# An antibody Fv against the helical face of dihydroneopterin aldolase

The binder covers a largely polar surface on dihydroneopterin aldolase from Nitrosomonas, made of two helices and the loop that follows each. The structures and binding effects described here are model predictions, and experiments might show otherwise.

Target sequence: MDIIFLEAFRIKTLIGIYPWEKKIPQTIELNLEIGLPSKHDYLTDQIEDTLDYAQIVERIRAMLAEQHFSLLETLTENIAQMILTEFQSPWVKVNAAKLDVLDGVRKLGITIERGKRGQPHFS

Starting Fv: VH: EVQLVESGGGLVQPGGSLRLSCAASGFTLTSLGAHWVRQAPGKGLEWVASIWLLSGSTSYADSVKGRFTISADTSKNTAYLQMNSLRAEDTAVYYCARGDINLGGEIPRLVEYWGQGTLVTVSS VL: DIQMTQSPSSLSASVGDRVTITCRASQSILNVVAWYQQKPGKAPKLLIYSARNLQSGVPSRFSGSRSGTDFTLTISSLQPEDFATYYCQQKYRSPYTFGQGTKVEIK

Predicted complex (target, then binder):
Amino acid sequence: MDIIFLEAFRIKTLIGIYPWEKKIPQTIELNLEIGLPSKHDYLTDQIEDTLDYAQIVERIRAMLAEQHFSLLETLTENIAQMILTEFQSPWVKVNAAKLDVLDGVRKLGITIERGKRGQPHFS
Amino acid sequence: EVQLVESGGGLVQPGGSLRLSCAASGFTLTSLGAHWVRQAPGKGLEWVASIWLLSGSTSYADSVKGRFTISADTSKNTAYLQMNSLRAEDTAVYYCARGDINLGGEIPRLVEYWGQGTLVTVSS
Amino acid sequence: DIQMTQSPSSLSASVGDRVTITCRASQSILNVVAWYQQKPGKAPKLLIYSARNLQSGVPSRFSGSRSGTDFTLTISSLQPEDFATYYCQQKYRSPYTFGQGTKVEIK
């Protein structure tokens, strides 16, 4: 399975359970691994025929502008479901972290994996 | 088997209130949204309101903001539309739509279920 | 608000014809467009989501495409059961607006 990845994607969003967190946007860092469908066509070299990771980034920004989450778990679940269905990806791994939110802890986050990873290729 | 059943429509005077229900069976209100879409007689489709169940976030068409409230009760697998301060222009068939993800194939697919609609008539 | 301008408002076609319906968004909405079919007295049925993704159980004669902010629903060979009104909807940003609809009638 071919995989597109997005590393260190930082975005401001309302996230958390505390009253101040519902009012003041925080920066989160996303790391995504996105499986491509087996029928993805690289041979045309057409912008309309390729997975456009700028669209994924913009779609995540649009989703987080429309929805605000209390838990990173639910934020990551929604991102995973959107990628799997809207981009027809068979598999995705989503890591989301708050930065420097606890004394002595640089990142506090979650990683989830959803969908079915392809079979290993044997030669 | 998935079914959506709307209820709560009827005839009401301007300024009145109705509460629409959308009861689901065969799948659970979990991670996807519930939506209300209306269609006035002889007119096109108009989106009314949405609720995303994981976040609890809601959104409304400008024509109904402040008057309508969408909610969901996951223990009853039911979404609701509370309609207050009803106006003649709210007369329509109200459809409930619910999304789900079909994991049965190799690639997850969005599935969208619709109820049969319930008629709301606002008239003196 | 994002306007979805759908054309034509109606068309007449014969069985076997290729039918094309266009929807233009007033601003960028990425690929976040759905196409619906609605028959008289029935609820809408989702045909295509995310501009190109065919809903399960929808015949392969239906397809969708995108060029910038222009979105197209194509029926490659019209069948008698395809008489209906078709709607596009953007799901990118609330309010999630519909096009005004296109009525497809048999000639």
């Amino acid at each position: 399975m071919d995989i597109i990845f997005l590393e260190a994607f930082r975005i401001k969003t309302l996230i958390g359970i505390y009253p101040w967190e519902k009012k003041i946007p925080q920066t989160i860092e996303l790391n995504l691994e996105i499986g491509l469908p087996s029928k993805h066509d690289y041979l045309t070299d057409q912008i309309e025929d390729t997975l456009d990771y700028a669209q994924i980034v913009e779609r995540i920004r649009a989703m987080l502008a429309e929805q605000h989450f209390s838990l990173l778990e639910t934020l990551t679940e929604n991102i995973a479901q959107m990628i799997l269905t809207e981009f027809q990806s068979p598999w995705v791994k989503v890591n989301a972290a708050k930065l420097d939110v606890l004394d002595g802890v640089r990142k506090l986050g979650i990683t989830i994996e959803r969908g079915k990873r392809g079979q290993p290729h044997f030669s | 088997e998935v079914q959506l059943v709307e209820s709560g429509g009827g005839l009401v005077q301007p300024g009145g209130s109705l509460r629409l229900s959308c009861a689901a069976s065969g799948f659970t209100l979990t991670s996807l949204g519930a939506h209300w879409v209306r269609q006035a007689p002889g007119k096109g489709l108009e989106w009314v309101a949405s609720i995303w169940l994981l976040s609890g976030s809601t959104s409304y068409a400008d024509s109904v903001k402040g008057r309508f409230t969408i909610s969901a009760d996951t223990s009853k697998n039911t979404a609701y539309l509370q309609m207050n301060s009803l106006r003649a222009e709210d007369t329509a068939v109200y459809y409930c739509a619910r999304g789900d993800i079909n994991l049965g194939g190799e690639i997850p697919r969005l599935v969208e279920y619709w109820g049969q609609g319930t008629l709301v008539t606002v008239s003196s | 608000d994002i306007q979805m301008t759908q054309s034509p408002s109606s068309l007449s076609a014969s069985v076997g014809d290729r039918v094309t319906i266009t929807c233009r968004a007033s601003q960028s909405i990425l690929n976040v467009v759905a196409w619906y079919q609605q028959k008289p007295g029935k609820a809408p049925k989702l045909l295509i989501y995310s501009a190109r993704n065919l809903q399960s159980g929808v015949p392969s004669r239906f397809s969708g495409s995108r060029s910038g902010t222009d979105f197209t629903l194509t029926i490659s060979s019209l069948q008698p059961e395809d008489f209906a009104t078709y709607y596009c909807q953007q799901k990118y940003r609330s309010p999630y607006t519909f096009g005004q609809g296109t009525k497809v009638e048999i000639k």

Binder residues carry H: or L: for the heavy or light chain and are numbered sequentially along each; target residues have no prefix. The light chain lies along the helix bearing Q55 to E66 and reaches across to E86 and Q88. CDR-H2 meets the Q67–F69 loop, while CDR-H1 and CDR-H3 follow the T74–F87 helix toward P90. Each mutant is compared with the parent sequence, the best design up to that point.

## The E66–Q67 corner and the light-chain loops

The first mutant is H:W52T/H:G105E/L:S94F. In the parent sequence, H:W52 rests against Q67, H:G105 grazes K116, and L:S94 hydrogen-bonds to E66 through both backbone and side chain. The mutant ranks far worse. It has no reliable modelled pose, so its contacts are unknown. Losing the aromatic ring or the serine hydroxyl could each be responsible.

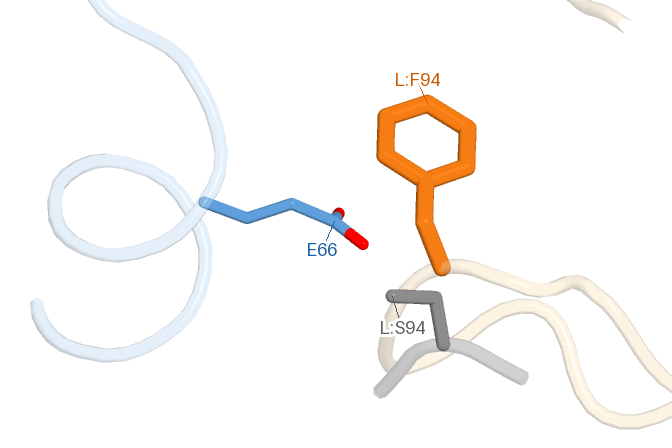
L:S94F beside E66, with the old side chain gray, the new one orange and target residues blue. The close-ups each come from a single predicted structure, whose polar contacts are dashed; the description keeps to bonds found in a majority of the models.

L:V32Y/L:R52N alters a valine that lightly touches R59 and E86, and an arginine with no stable target contact. Computed binding drops sharply. The model cannot place this Fv with confidence, perhaps because tyrosine is too large for the space between the helices.

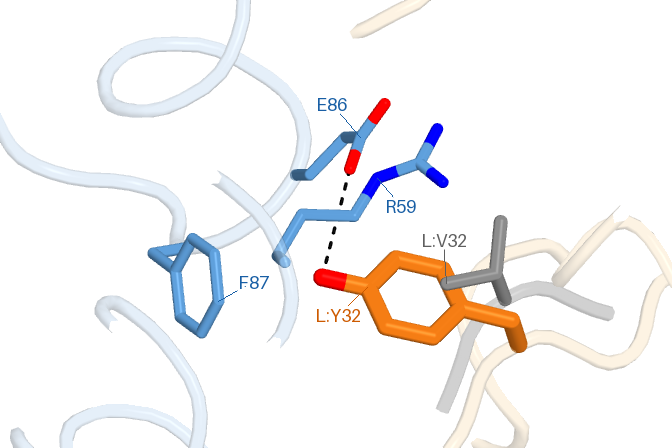
L:V32Y with R59, E86 and F87.

In CDR-L3, L:K91W/L:R93H replaces residues that only brush R59 and E66, respectively. By the model, this mutant is much less likely to bind. No dependable pose emerges, and such faint original contacts do not explain why. The swaps may disturb the loop's shape or remove useful positive charge near E66.

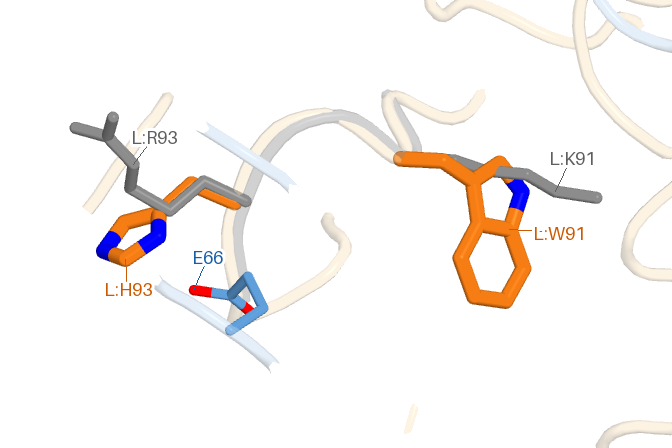
L:K91W/L:R93H near E66, laid onto the parent's pose.

H:G104E/L:Y92D puts acids in place of a glycine at the edge of K116 and a tyrosine lying against A62. A far weaker binder is expected. Its position on the target is uncertain. Aspartate plausibly suits this spot poorly, since it cannot cover A62 as a ring does and brings negative charge near E58.

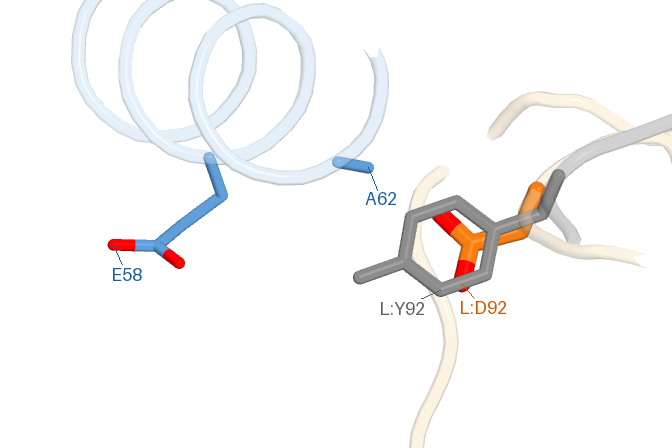
L:Y92D with E58 and A62.

## CDR-H3 and the neighbouring heavy-chain loops

H:L103Y/H:E106S changes two peripheral residues, which skim K116 and P90, respectively. This mutant ranks better and becomes the parent sequence. The new side chains remain marginal, with H:Y103 near Q81 and K116, and H:S106 near P90 and K116. However, H:S31 gains packing against N78 and a backbone hydrogen bond to Q81. The benefit may therefore come indirectly from better seating of CDR-H1, and neither swap can be credited alone.

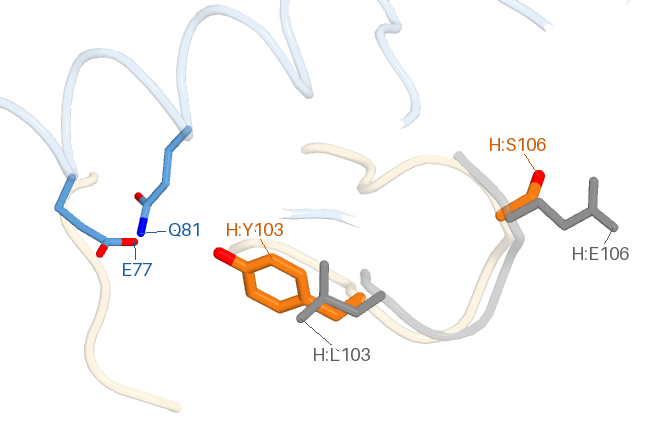
H:E106S/H:L103Y with E77 and Q81.

H:S106K/H:I107R/L:R93E replaces that new serine, an isoleucine set against Q88 and P90, and the arginine bordering E66. Computed binding goes down steeply. H:R107 still meets Q88 and P90, and H:K106 and L:E93 keep faint contacts with P90 and E66, but the pose shifts. H:S31 loses its recent gains and L:L30 leaves E58. Repulsion between L:E93 and E66 is one possible cause, and the added charge in CDR-H3 another.

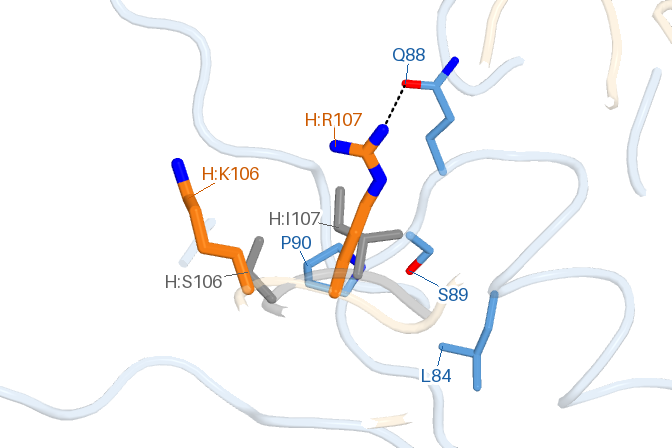
H:I107R/H:S106K with L84, Q88, S89 and P90.

H:S55 hydrogen-bonds to Q67 and nestles against F69, while L:Y92 covers A62. Changing both, in H:S55N/L:Y92N, gives a mutant that ranks far worse. H:N55 preserves the serine's contacts, but L:N92 hardly reaches A62. Hydrogen bonds from the H:G105 backbone to K116 and from L:R66 to Q55 also disappear. The missing tyrosine ring seems the likelier cause.

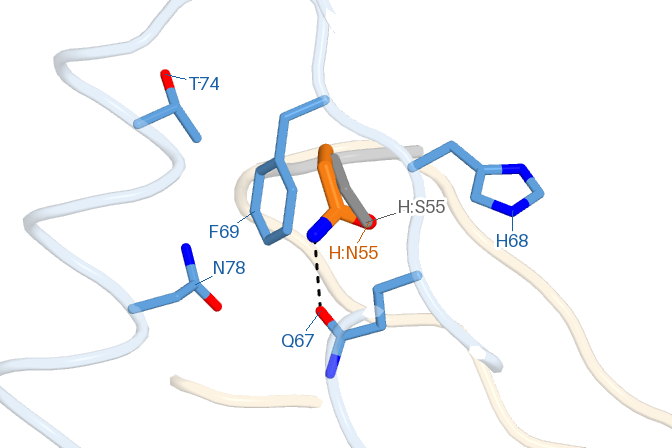
H:S55N with Q67, H68, F69, T74 and N78.

H:L32K/H:I107N replaces a leucine just within reach of Q81 and the isoleucine on Q88 and P90. Computed binding is about unchanged, and the parent sequence stays. H:K32 remains peripheral, and H:N107 retains only a light touch on P90. H:S31 loses its N78 packing and backbone bond to Q81, while L:L30 gains Q55 and L:N31 bonds to the E86 backbone. These changes may offset one another, and the isoleucine appears dispensable.

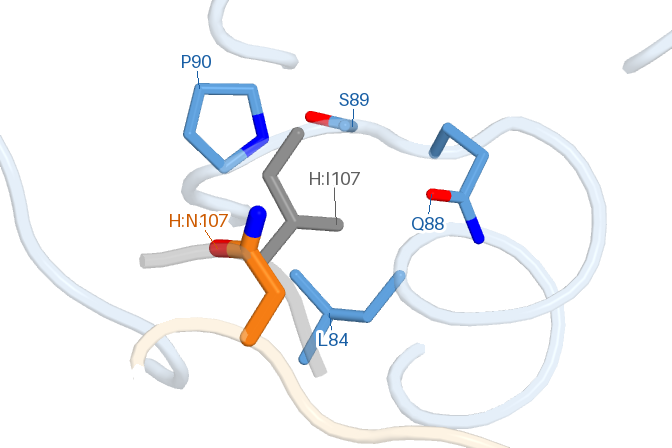
H:I107N with L84, Q88, S89 and P90.

## Contacts along and between the helices

H:S55Q/L:L30R lengthens the serine beside Q67 and F69 and replaces a leucine lying across E58 and R59. The model finds this mutant far less likely to bind. Without a trustworthy pose, the cause is conjecture: glutamine may crowd the loop, or arginine may be repelled by R59 despite the nearby E58.

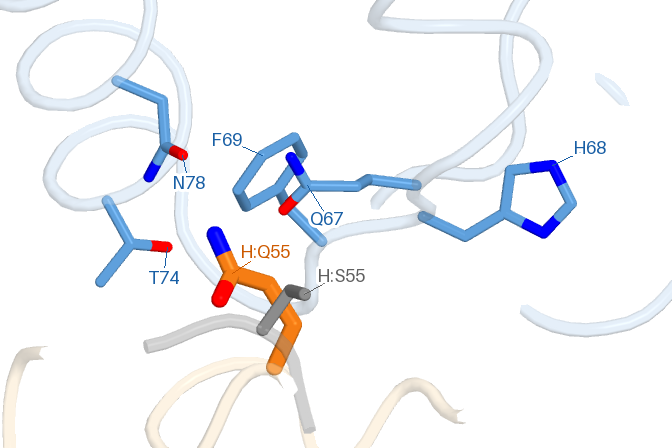
H:S55Q laid onto the parent's pose, with Q67, H68, F69, T74 and N78.

H:L110T/L:S94E changes a leucine that grazes T85 and the serine bonded to E66. It is expected to be a much weaker binder. No convincing complex is predicted. Glutamate would face another acid and, like phenylalanine earlier, lacks the hydroxyl that bonds to E66. Both results suggest a need for serine here, although neither tests the position alone.

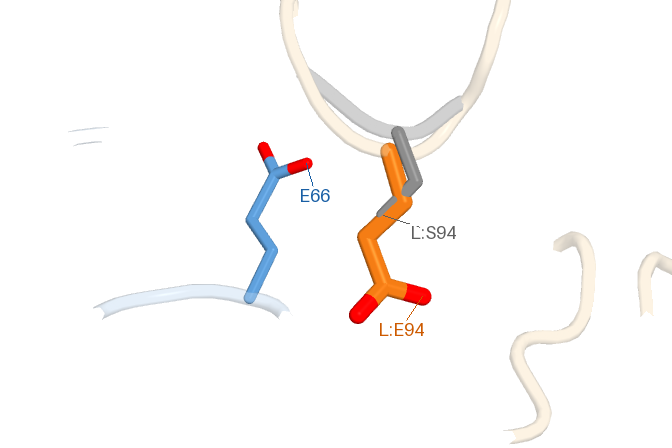
L:S94E beside E66.

In H:Y103K/L:Y92H, two tyrosines are exchanged, one bordering Q81 and K116 and the other covering A62. The mutant ranks worse. H:K103 only brushes Q81, L:H92 sits loosely by R59 and A62, and H:S31 loses its N78 packing and its hydrogen bonding to Q81. This fits the idea that H:Y103 helps seat CDR-H1, and that smaller polar residues cover A62 poorly.

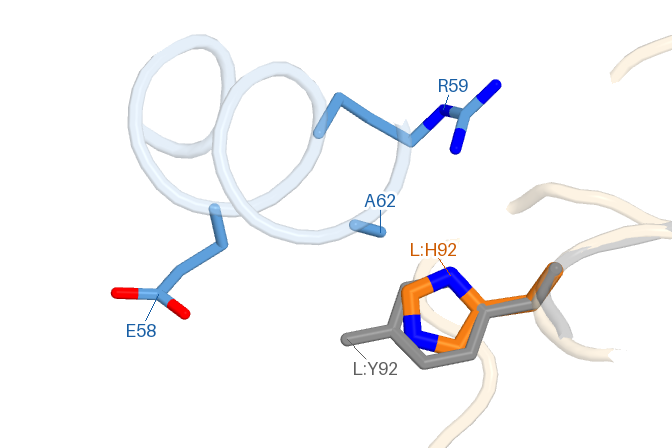
L:Y92H with E58, R59 and A62.

H:I107P/L:V32L alters the isoleucine on Q88 and P90 and a valine that now leans on R59. The ranking is essentially level, so neither swap is kept. H:P107 lies against Q88 and S89, and L:L32 maintains the R59 contact. H:S31 loses its N78 packing and backbone bond to Q81, and H:G105 its bond to K116. Both new side chains seem to fit, though these losses could mask a benefit.

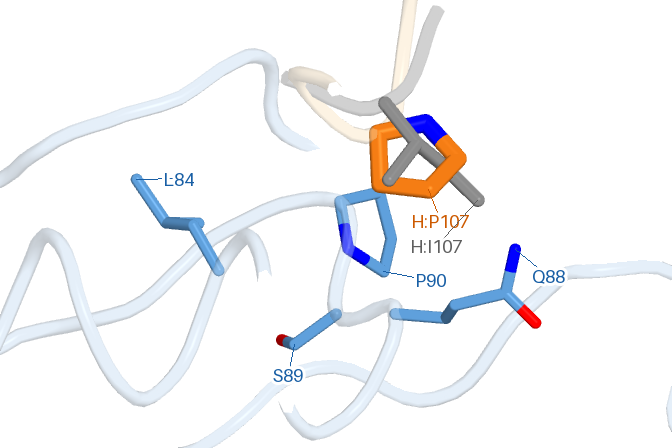
H:I107P with L84, Q88, S89 and P90.

L:L30Y/L:Y49R replaces the leucine on E58 and R59 and a framework tyrosine at the fringe of T85. Computed binding falls a long way. The model settles on no clear pose. Tyrosine, like arginine, may be too long for L:30, but the framework swap could equally be at fault.

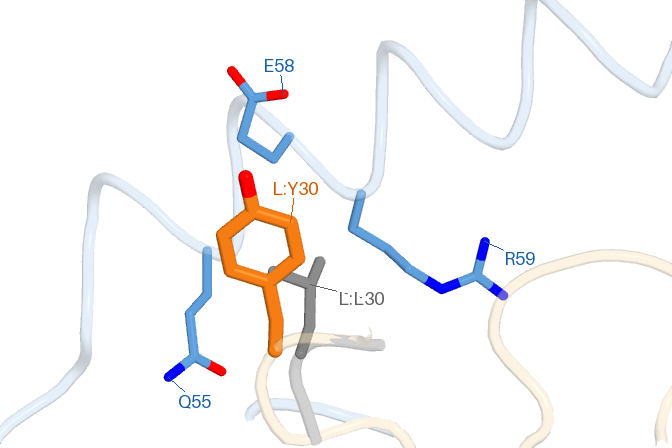
L:L30Y with Q55, E58 and R59.

H:A34I/H:W52F/L:L30I involves an alanine with no consistent target contact, the tryptophan on Q67 and the same leucine on E58 and R59. This mutant is expected to be a stronger binder, and all three swaps are carried forward. H:I34 stays clear of the target, H:F52 keeps Q67, and L:I30 spans Q55, E58 and R59. H:L54 also gains packing on N78, and L:Y92 a hydrogen bond to E58. A compact, branched side chain may fit well against the carbon stems of these polar helix residues, though the swaps' separate contributions are unknown.

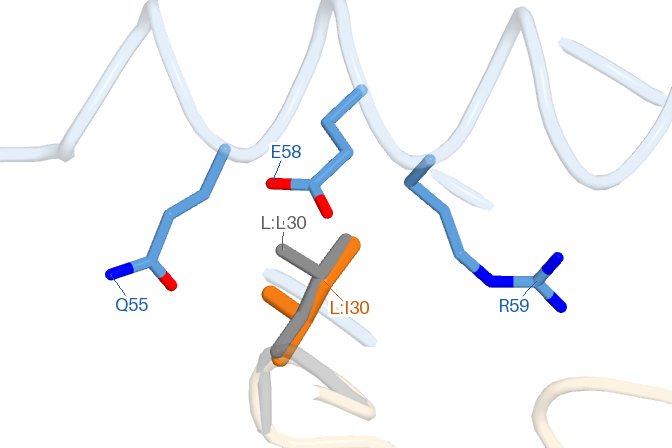
L:L30I with Q55, E58 and R59.

L:N31I/L:V32L changes an asparagine bonded to the E86 backbone and the valine, which in this parent only skims R59 and E86. Computed binding goes up, making this the new parent sequence. L:I31 packs against F87, L:L32 presses on R59 and E86, and L:S50 takes up bonding to the E86 backbone. L:N53 loses its hydrogen bonds to the T85 backbone and Q88, and L:R66 its bond to Q55. Added nonpolar packing apparently outweighs those losses. Since L:V32L brought no net gain in an earlier combination, it may depend on the neighbouring isoleucines.

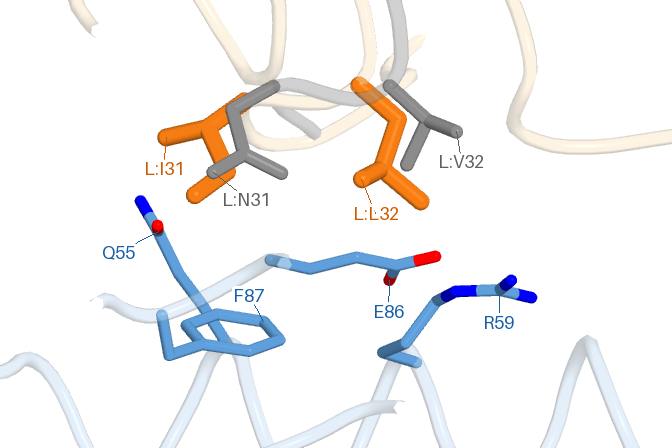
L:N31I/L:V32L with Q55, R59, E86 and F87.

## The assembled interface

The best design overall carries H:A34I/H:W52F/H:L103Y/H:E106S and L:L30I/L:N31I/L:V32L. It ranks far better than the starting Fv, and its interface is predicted with confidence.

Final Fv: VH: EVQLVESGGGLVQPGGSLRLSCAASGFTLTSLGIHWVRQAPGKGLEWVASIFLLSGSTSYADSVKGRFTISADTSKNTAYLQMNSLRAEDTAVYYCARGDINYGGSIPRLVEYWGQGTLVTVSS VL: DIQMTQSPSSLSASVGDRVTITCRASQSIIILVAWYQQKPGKAPKLLIYSARNLQSGVPSRFSGSRSGTDFTLTISSLQPEDFATYYCQQKYRSPYTFGQGTKVEIK

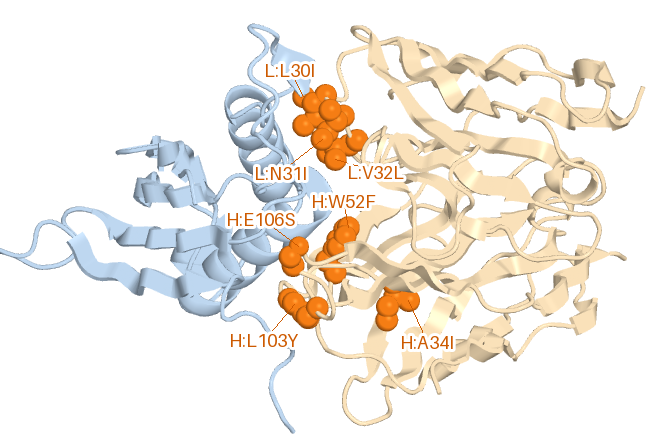
The final complex, with the target pale blue, the binder pale orange and side chains that differ from the start as orange spheres.

Because the swaps come in groups, preferences at single positions remain inferences. The predictions favor medium-sized aliphatic residues at L:30, L:31 and L:32, covering Q55, E58, R59, E86 and F87. They also favor tyrosine at L:92 over A62, with the hydroxyls of L:S94 and L:Y96 bonding to E66.

On the heavy chain, the preferred arrangement has an aromatic ring at H:52 against Q67 and serines at H:55 and H:57 along the Q67–F69 loop. H:S31 bonds to Q81, possibly helped by H:Y103 and H:S106, while nonpolar H:L54, H:I101 and H:P108 cover the same helix. H:107 appears more tolerant, accepting asparagine or proline.

The predictions argue against acids at L:92 to L:94 near E58 and E66, smaller polar replacements for L:Y92, and long or bulky side chains at L:30, L:32 and L:94. They favor close nonpolar packing on this polar face, with the hydrogen bonds to E66, Q67 and Q81 preserved.